The starting design is an antibody Fv with no settled position on its target, the XisI protein from Bacteroidota: the model cannot place it with confidence. All structures and effects on binding here are a structure prediction model's presumably reasonable guesses, and none is measured.

Target sequence: METVTEKTSRHQRIIVDYLKERSAIKHANLPDCENMLVADTENHHYQLLTTGWAPDRFIHSITFHLDIAPDGKIWIRANWTDTDIAQKLVERGVAKSDIVLGFYPDYMREESEYAVC

Starting design: VH: DVQLQESGPSLVKPSQTLSLTCSVTGDSVNSIGVSWIRKFPGNRLEYMGYVSRGDRIYYNPSLKSRISITRDTSKNQYYLDLNSVTTEDTATYYCANLLLEYWGQGTLVTVSA VL: DIVLTQSPATLSVTPGNSVSLSCRASQSLNNFLHWYQQKSHESPRLLIKFANQLESGIPSRFSGSGSGTDFTLSINSVETEDFGMYFCQQIRRKNRTFGGGTKLEIK

This is the structural model for those sequences.
Amino acid sequence: METVTEKTSRHQRIIVDYLKERSAIKHANLPDCENMLVADTENHHYQLLTTGWAPDRFIHSITFHLDIAPDGKIWIRANWTDTDIAQKLVERGVAKSDIVLGFYPDYMREESEYAVC
Amino acid sequence: DVQLQESGPSLVKPSQTLSLTCSVTGDSVNSIGVSWIRKFPGNRLEYMGYVSRGDRIYYNPSLKSRISITRDTSKNQYYLDLNSVTTEDTATYYCANLLLEYWGQGTLVTVSA
Amino acid sequence: DIVLTQSPATLSVTPGNSVSLSCRASQSLNNFLHWYQQKSHESPRLLIKFANQLESGIPSRFSGSGSGTDFTLSINSVETEDFGMYFCQQIRRKNRTFGGGTKLEIK
């Protein structure tokens, strides 16, 4: 049986690997922007940040925000992308019961296939 | 693989109660949350309310005094009652899952003397 | 309640051309806005979730953008099956109001 500590470590590895892959994507129309993984591995806050100059404005945006809760579940706090990150986590081995769509209010979460809390 | 189907009378007289049933079929999953939506002549959509899987209920404030949404989990059926109807309640009525990803085909209800 | 204002009310387009449909909200929605299509004699069909997430099975010529109060549905190279009504819907509040719709019709 997997401990909460083992689950948390596994989930951290999955999140970090995925966000590193996403950070490597370059956008031709934003040559002066960088994508950065910002990871607090002690308190389990993981963000992908895009920052730099677009042609007509400065960009500073958190495109993903994921937390790992004390019980080892992954909370998706923000997703400003067109990617279903929950599905990507499932493909990488995260159980649906360990994913919380934190951007949904609780009554919507109970209608999803993911955990409510 | 989940399917929703509205049923009920197509003609209701003013001052009566409009009663509709949403039957949910498909796979063997547990009950779902259901929303009710109506579309008026002239293409205006109105969200009427929902009942969640956990039996939480929400009613649109504009309908709150007249609407009732209930369900029978043993039959996978969901019910809409709208009291004291007028001709302005003439619309196509839809049921959908709570997240409005899957919709029934709709049923036109005409309120006329 | 949150009011959604769609513009234009009617948009006439020749197939093959691209169009953009506007939805403006009376309050910030962040990205809690969905887009639906309803063709004649059909039920509404979900196209775009959360402003920019394309629903499974929807052609890639559809896309969504915007956040906050200003949202856009774009159709690149309109096809004949795309004509019909398009509605935005906010899901920020339990009273999930719809916009008044934009009719996309052949020019």

Residues are numbered sequentially along each chain, not by an antibody scheme. The parent is the best design so far, on which each new design is built.

## Design 1: CDR-H2

Heavy-chain R56E leaves the prediction about where it was. The edit reverses a charge, but neither version docks convincingly, so there are no contacts to interpret. The starting design remains the parent.

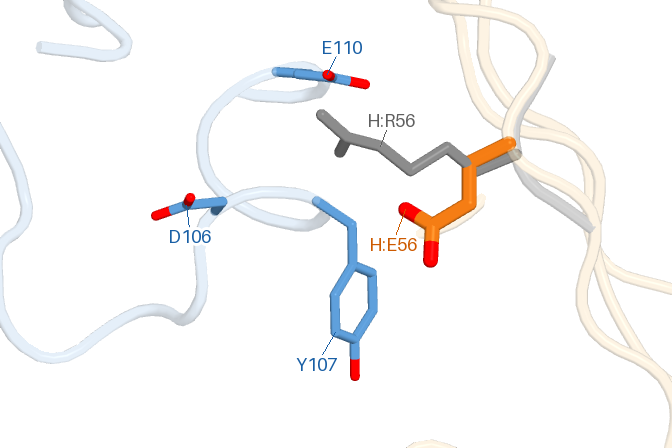
Heavy-chain R56E, with the old side chain gray, the new one orange and target D106, Y107 and E110 blue. Only one of the repeated predictions is pictured each time, with dashes for its possible hydrogen bonds; the text follows the consensus of the predictions, so the two can differ.

## Design 2: CDR-L1

Light-chain N31Q comes out ahead in the prediction and is carried forward. The Fv now has a defined pose, with the glutamine resting against target W80. Glutamine keeps the amide and adds a methylene, so extra reach toward the indole ring may be what helps.

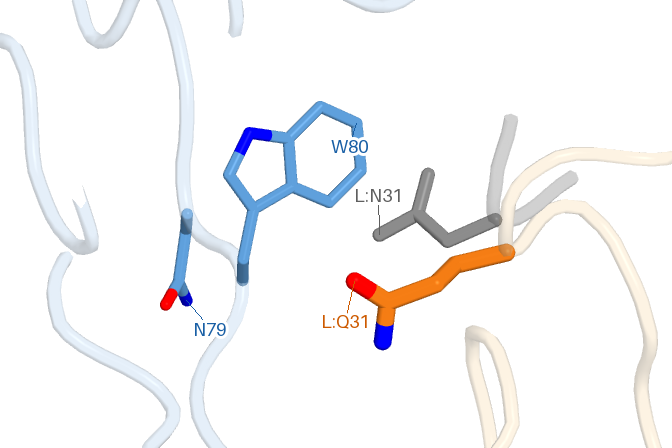
Light-chain N31Q beside target N79 and W80.

## Design 3: CDR-H1, H2 and L2

Heavy-chain G33R + heavy-chain G54Y + light-chain Q53T is less likely to bind, by the model. In the parent, the glycine backbones hydrogen-bond to target E111 and E110, respectively, while light-chain Q53 grazes target N79, T81 and D82. The variant can no longer be placed reliably. Bulky replacements for glycine may disturb the fit, but no edit is isolated.

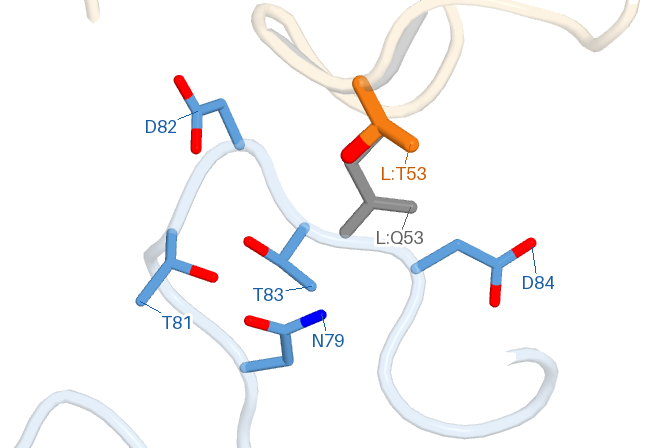
Light-chain Q53T, laid onto the parent's pose, near target N79, T81 and D82.

## Design 4: CDR-H1, H2 and L1

Heavy-chain G33K + heavy-chain G54N + light-chain N30S roughly ties in silico, so the parent stays. The edited positions lose their contacts with target E111, E110 and W80. Elsewhere, heavy-chain Y50 moves from target Y107 to E111, and light-chain F32 and R93 pick up target Y104 and Y107. The rearrangement apparently offsets the losses.

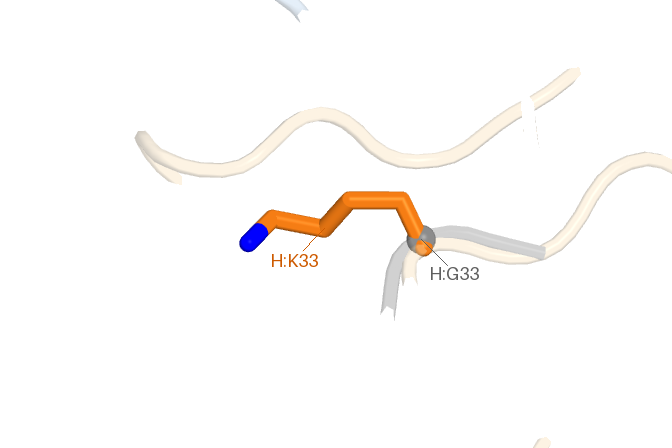
Heavy-chain G33K, with the parent laid onto the new pose and no target residue near enough to draw.

## Design 5: CDR-L2 and L3

The calculation has no real preference between light-chain Q53M + R96Q and the parent, which is kept. Methionine lies against target N79 and F103, where the old glutamine made only glancing contacts, and light-chain Q96 adds a hydrogen bond to target Y107. The contacts don't explain why these gains bring no advantage.

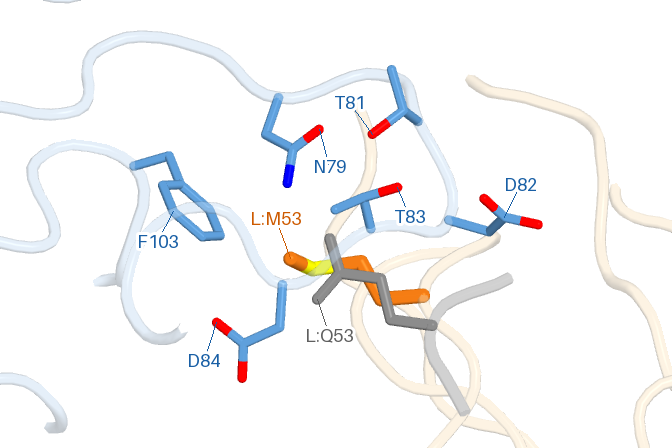
Light-chain Q53M with target N79, D84 and F103.

## Design 6: CDR-L2

Light-chain N52T + L54R is strongly favored by the calculation and becomes the parent. Previously, light-chain N52 leaned on target D82, and the leucine had no consistent partner. Now the threonine sits against target W80 and hydrogen-bonds to the backbone of W80 and T81. The arginine holds target D82 through both a salt bridge and a backbone-to-backbone hydrogen bond.

Nearby, light-chain F50 gains target P105, and light-chain Q53 bonds to the backbone of target N79. Backbone bonds and a matched charge plausibly fix this loop in register, though the two edits share the credit.

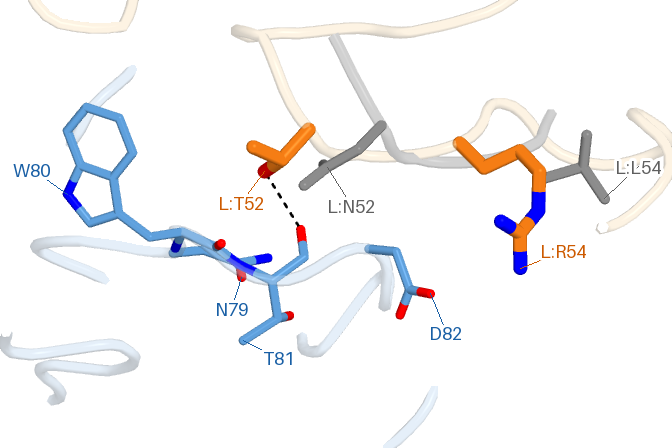
Light-chain N52T + L54R along target W80, T81 and D82.

## Design 7: CDR-L2

Light-chain T52K underperforms in silico and is dropped. Lysine keeps the hydrogen bond to the backbone of target W80, but loses the packing there and the bond to T81. Light-chain F50 also lets go of target P105, and light-chain Q53 of target N79. A long, flexible side chain probably fits this close approach less well than compact threonine.

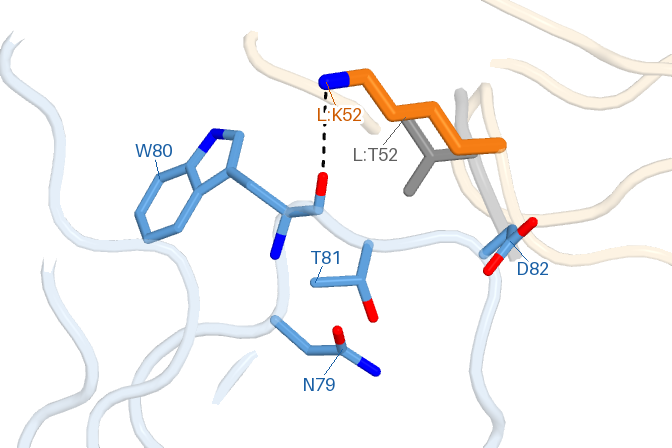
Light-chain T52K next to target W80 and T81.

## Design 8: CDR-H2 and L3

With heavy-chain R53K + light-chain I91V, the Fv is more likely to bind, by the model, and both edits are kept. Lysine preserves arginine's contacts with target E111, while its bonding to the target backbone shifts from E110 to E111 and S112. Valine gives up target P105, stays against M108 and bonds through its own backbone to Y107. Light-chain F50 also reaches target M108. Slightly smaller side chains may let both loops settle around this helical patch.

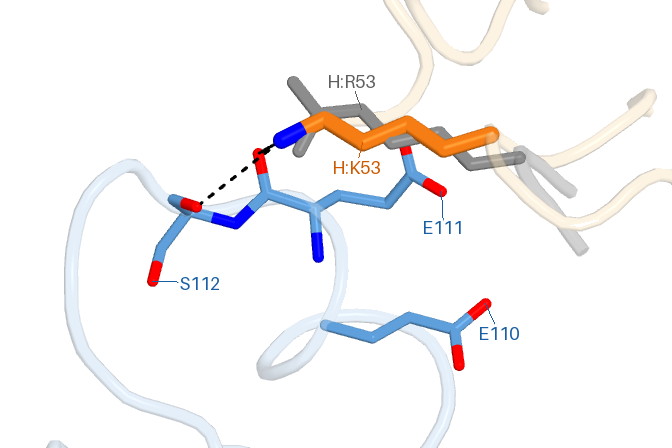
Heavy-chain R53K with target E110, E111 and S112.

## Design 9: CDR-H3, L1 and L2

Heavy-chain L98I + light-chain N30I + light-chain Q53I outperforms the parent in silico and replaces it. Heavy-chain I98 keeps target E111 but leaves Y107, and light-chain I30 stays on target W80. Light-chain I53 trades a hydrogen bond to the backbone of target N79 for broader packing across N79, D84 and F103. Meanwhile, heavy-chain L99 gains target S112. Nonpolar surface beside the target's aromatic rings is a plausible benefit, but the edits cannot be separated.

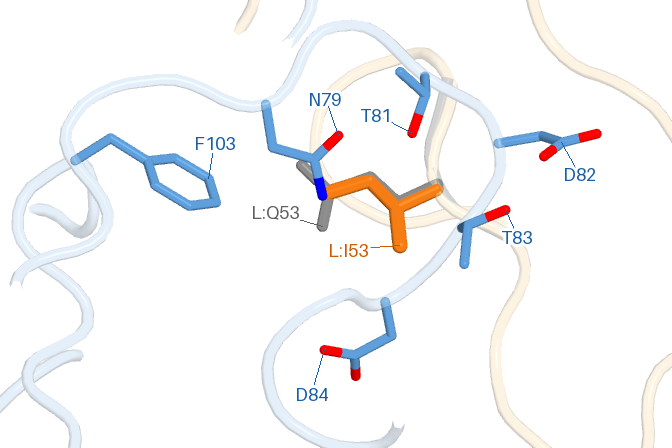
Light-chain Q53I among target N79, D84 and F103.

## Design 10: CDR-H1, H2 and H3

Heavy-chain G33S + Y50F + I98L comes out far behind in the prediction. Serine still hydrogen-bonds to target E111, and leucine touches target Y107, M108 and E111. However, phenylalanine only brushes target Y107, where tyrosine packed, and heavy-chain K53 loses its hold on target E110 and E111. Either the added serine side chain or the missing tyrosine hydroxyl could be unsettling CDR-H2, and the reversion may contribute too.

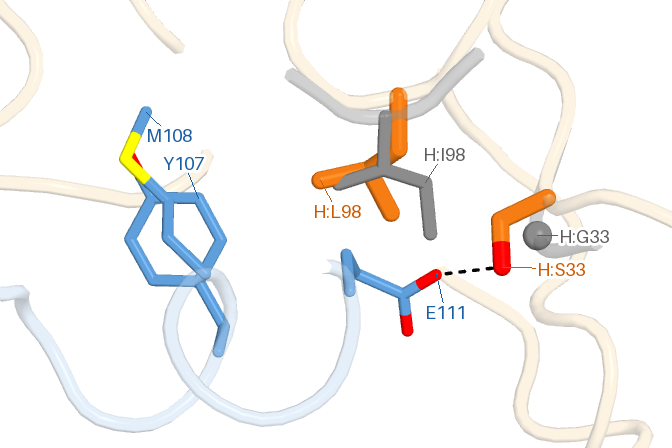
Heavy-chain G33S + I98L near target Y107, M108 and E111.

## Design 11: CDR-H2 and L3

Heavy-chain R56K + light-chain R96Q comes out about level in the prediction and is not adopted. Lysine maintains the salt bridge to target E110, suggesting that either positive residue serves. Glutamine stays against target Y107 and adds a hydrogen bond, again without an evident net gain.

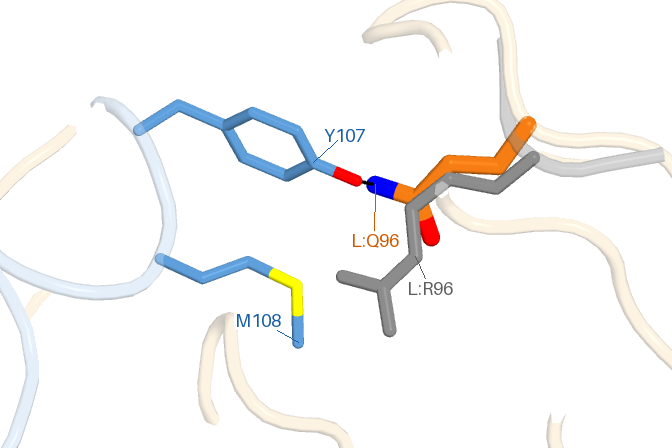
Light-chain R96Q beside target Y107 and M108.

## Design 12: CDR-H2, L1 and L3

Heavy-chain R56K + light-chain F32S + light-chain R93Q is about as likely to bind as the parent, by the model, so the parent stands. The salt bridge to target E110 survives, and light-chain position 93 still only skims target Y107. Serine loses phenylalanine's contact with target P105, and heavy-chain K53 drops its bonds to the backbone of target E110 and S112. Renewed packing of light-chain T52 against target W80 may partly compensate.

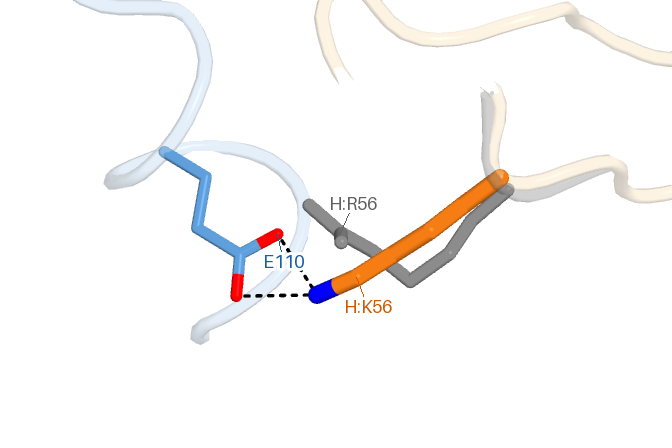
Heavy-chain R56K with target E110.

## Design 13: CDR-H3 and L2

The calculation strongly disfavors heavy-chain L99E + light-chain F50Y. Glutamate remains against target M108 and E111 but loses S112, while tyrosine keeps target F103, Y104 and P105 but loses M108. Light-chain I30 also comes off target W80. A carboxylate beside target E111 could be repulsive, and a hydroxyl may be costly to bury in the largely nonpolar patch. Either or both could explain the drop.

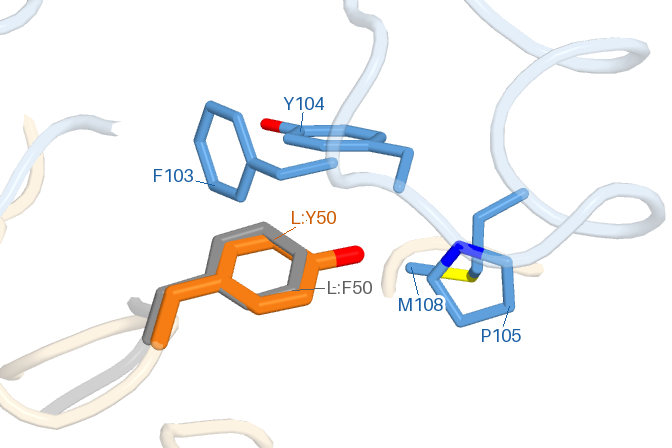
Light-chain F50Y with target F103, Y104, P105 and M108.

## Design 14: CDR-H1 and H3

Heavy-chain G33R + L99F underperforms by a wide margin in silico. Phenylalanine keeps leucine's partners and adds target Y104, but arginine hardly reaches target E111, and glycine's backbone bond to it is gone. Heavy-chain Y50 loses target Y107, heavy-chain K53 loses target E110, and light-chain I30 loses target W80. The added bulk seems to shift the wider interface.

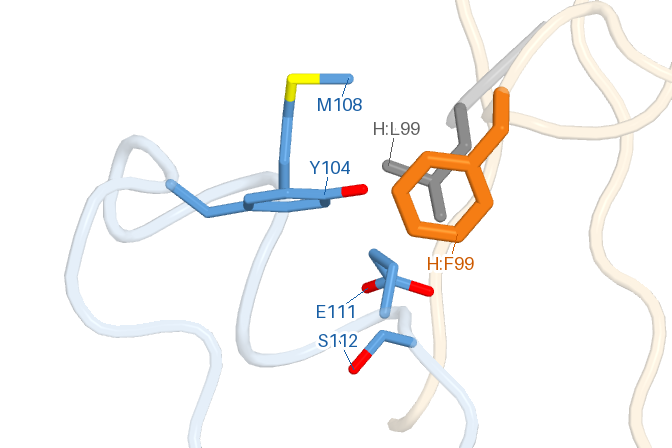
Heavy-chain L99F among target Y104, M108, E111 and S112.

## Design 15: CDR-L2

Light-chain T52N + I53T is disfavored by the calculation. Asparagine bonds to the backbone of target W80 instead of T81 and lies against both. The new threonine bonds to the backbone of target T81 and touches D82 and D84, but isoleucine's packing against target N79 and F103 disappears. The polar contacts apparently do not repay that loss, though the reversion to asparagine may also matter.

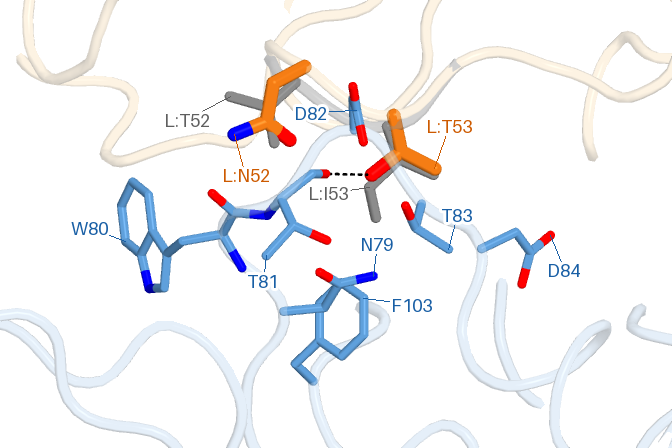
Light-chain T52N + I53T near target N79, W80, T81 and F103.

## What the predictions favor

The best overall is design 9, which comes out far ahead of the start in the prediction and has a confidently modelled interface. It carries heavy-chain R53K + L98I and light-chain N30I + N31Q + N52T + Q53I + L54R + I91V.

Final design: VH: DVQLQESGPSLVKPSQTLSLTCSVTGDSVNSIGVSWIRKFPGNRLEYMGYVSKGDRIYYNPSLKSRISITRDTSKNQYYLDLNSVTTEDTATYYCANILLEYWGQGTLVTVSA VL: DIVLTQSPATLSVTPGNSVSLSCRASQSLIQFLHWYQQKSHESPRLLIKFATIRESGIPSRFSGSGSGTDFTLSINSVETEDFGMYFCQQVRRKNRTFGGGTKLEIK

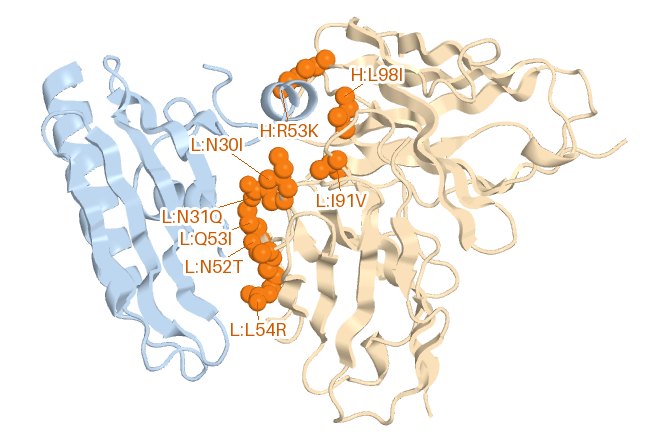
The final complex, with the target pale blue, the binder pale orange and side chains that differ from the start as orange spheres.

Along target N79 to D84, the predictions favor backbone hydrogen bonds supported by positive charge. Light-chain Q31 and compact T52 supply bonds, light-chain I30 and Q31 cover target W80, and light-chain R54 and framework K49 pair with target D82 and D84, respectively.

The target's F103 to M108 patch suits aromatic and aliphatic partners: light-chain F50, I53 and V91, plus heavy-chain Y50 and L99. At target E110 to S112, the favored arrangement is positive side chains at heavy-chain 53 and 56, medium-sized nonpolar ones at heavy-chain 98 and 99, and glycine at heavy-chain 33.

The predictions argue against lysine at light-chain 52. More tentatively, since these edits come only in combinations, they discourage a side chain at heavy-chain 33, acid or aromatic bulk at heavy-chain 99, threonine at light-chain 53, and swapping tyrosine and phenylalanine at position 50 of either chain.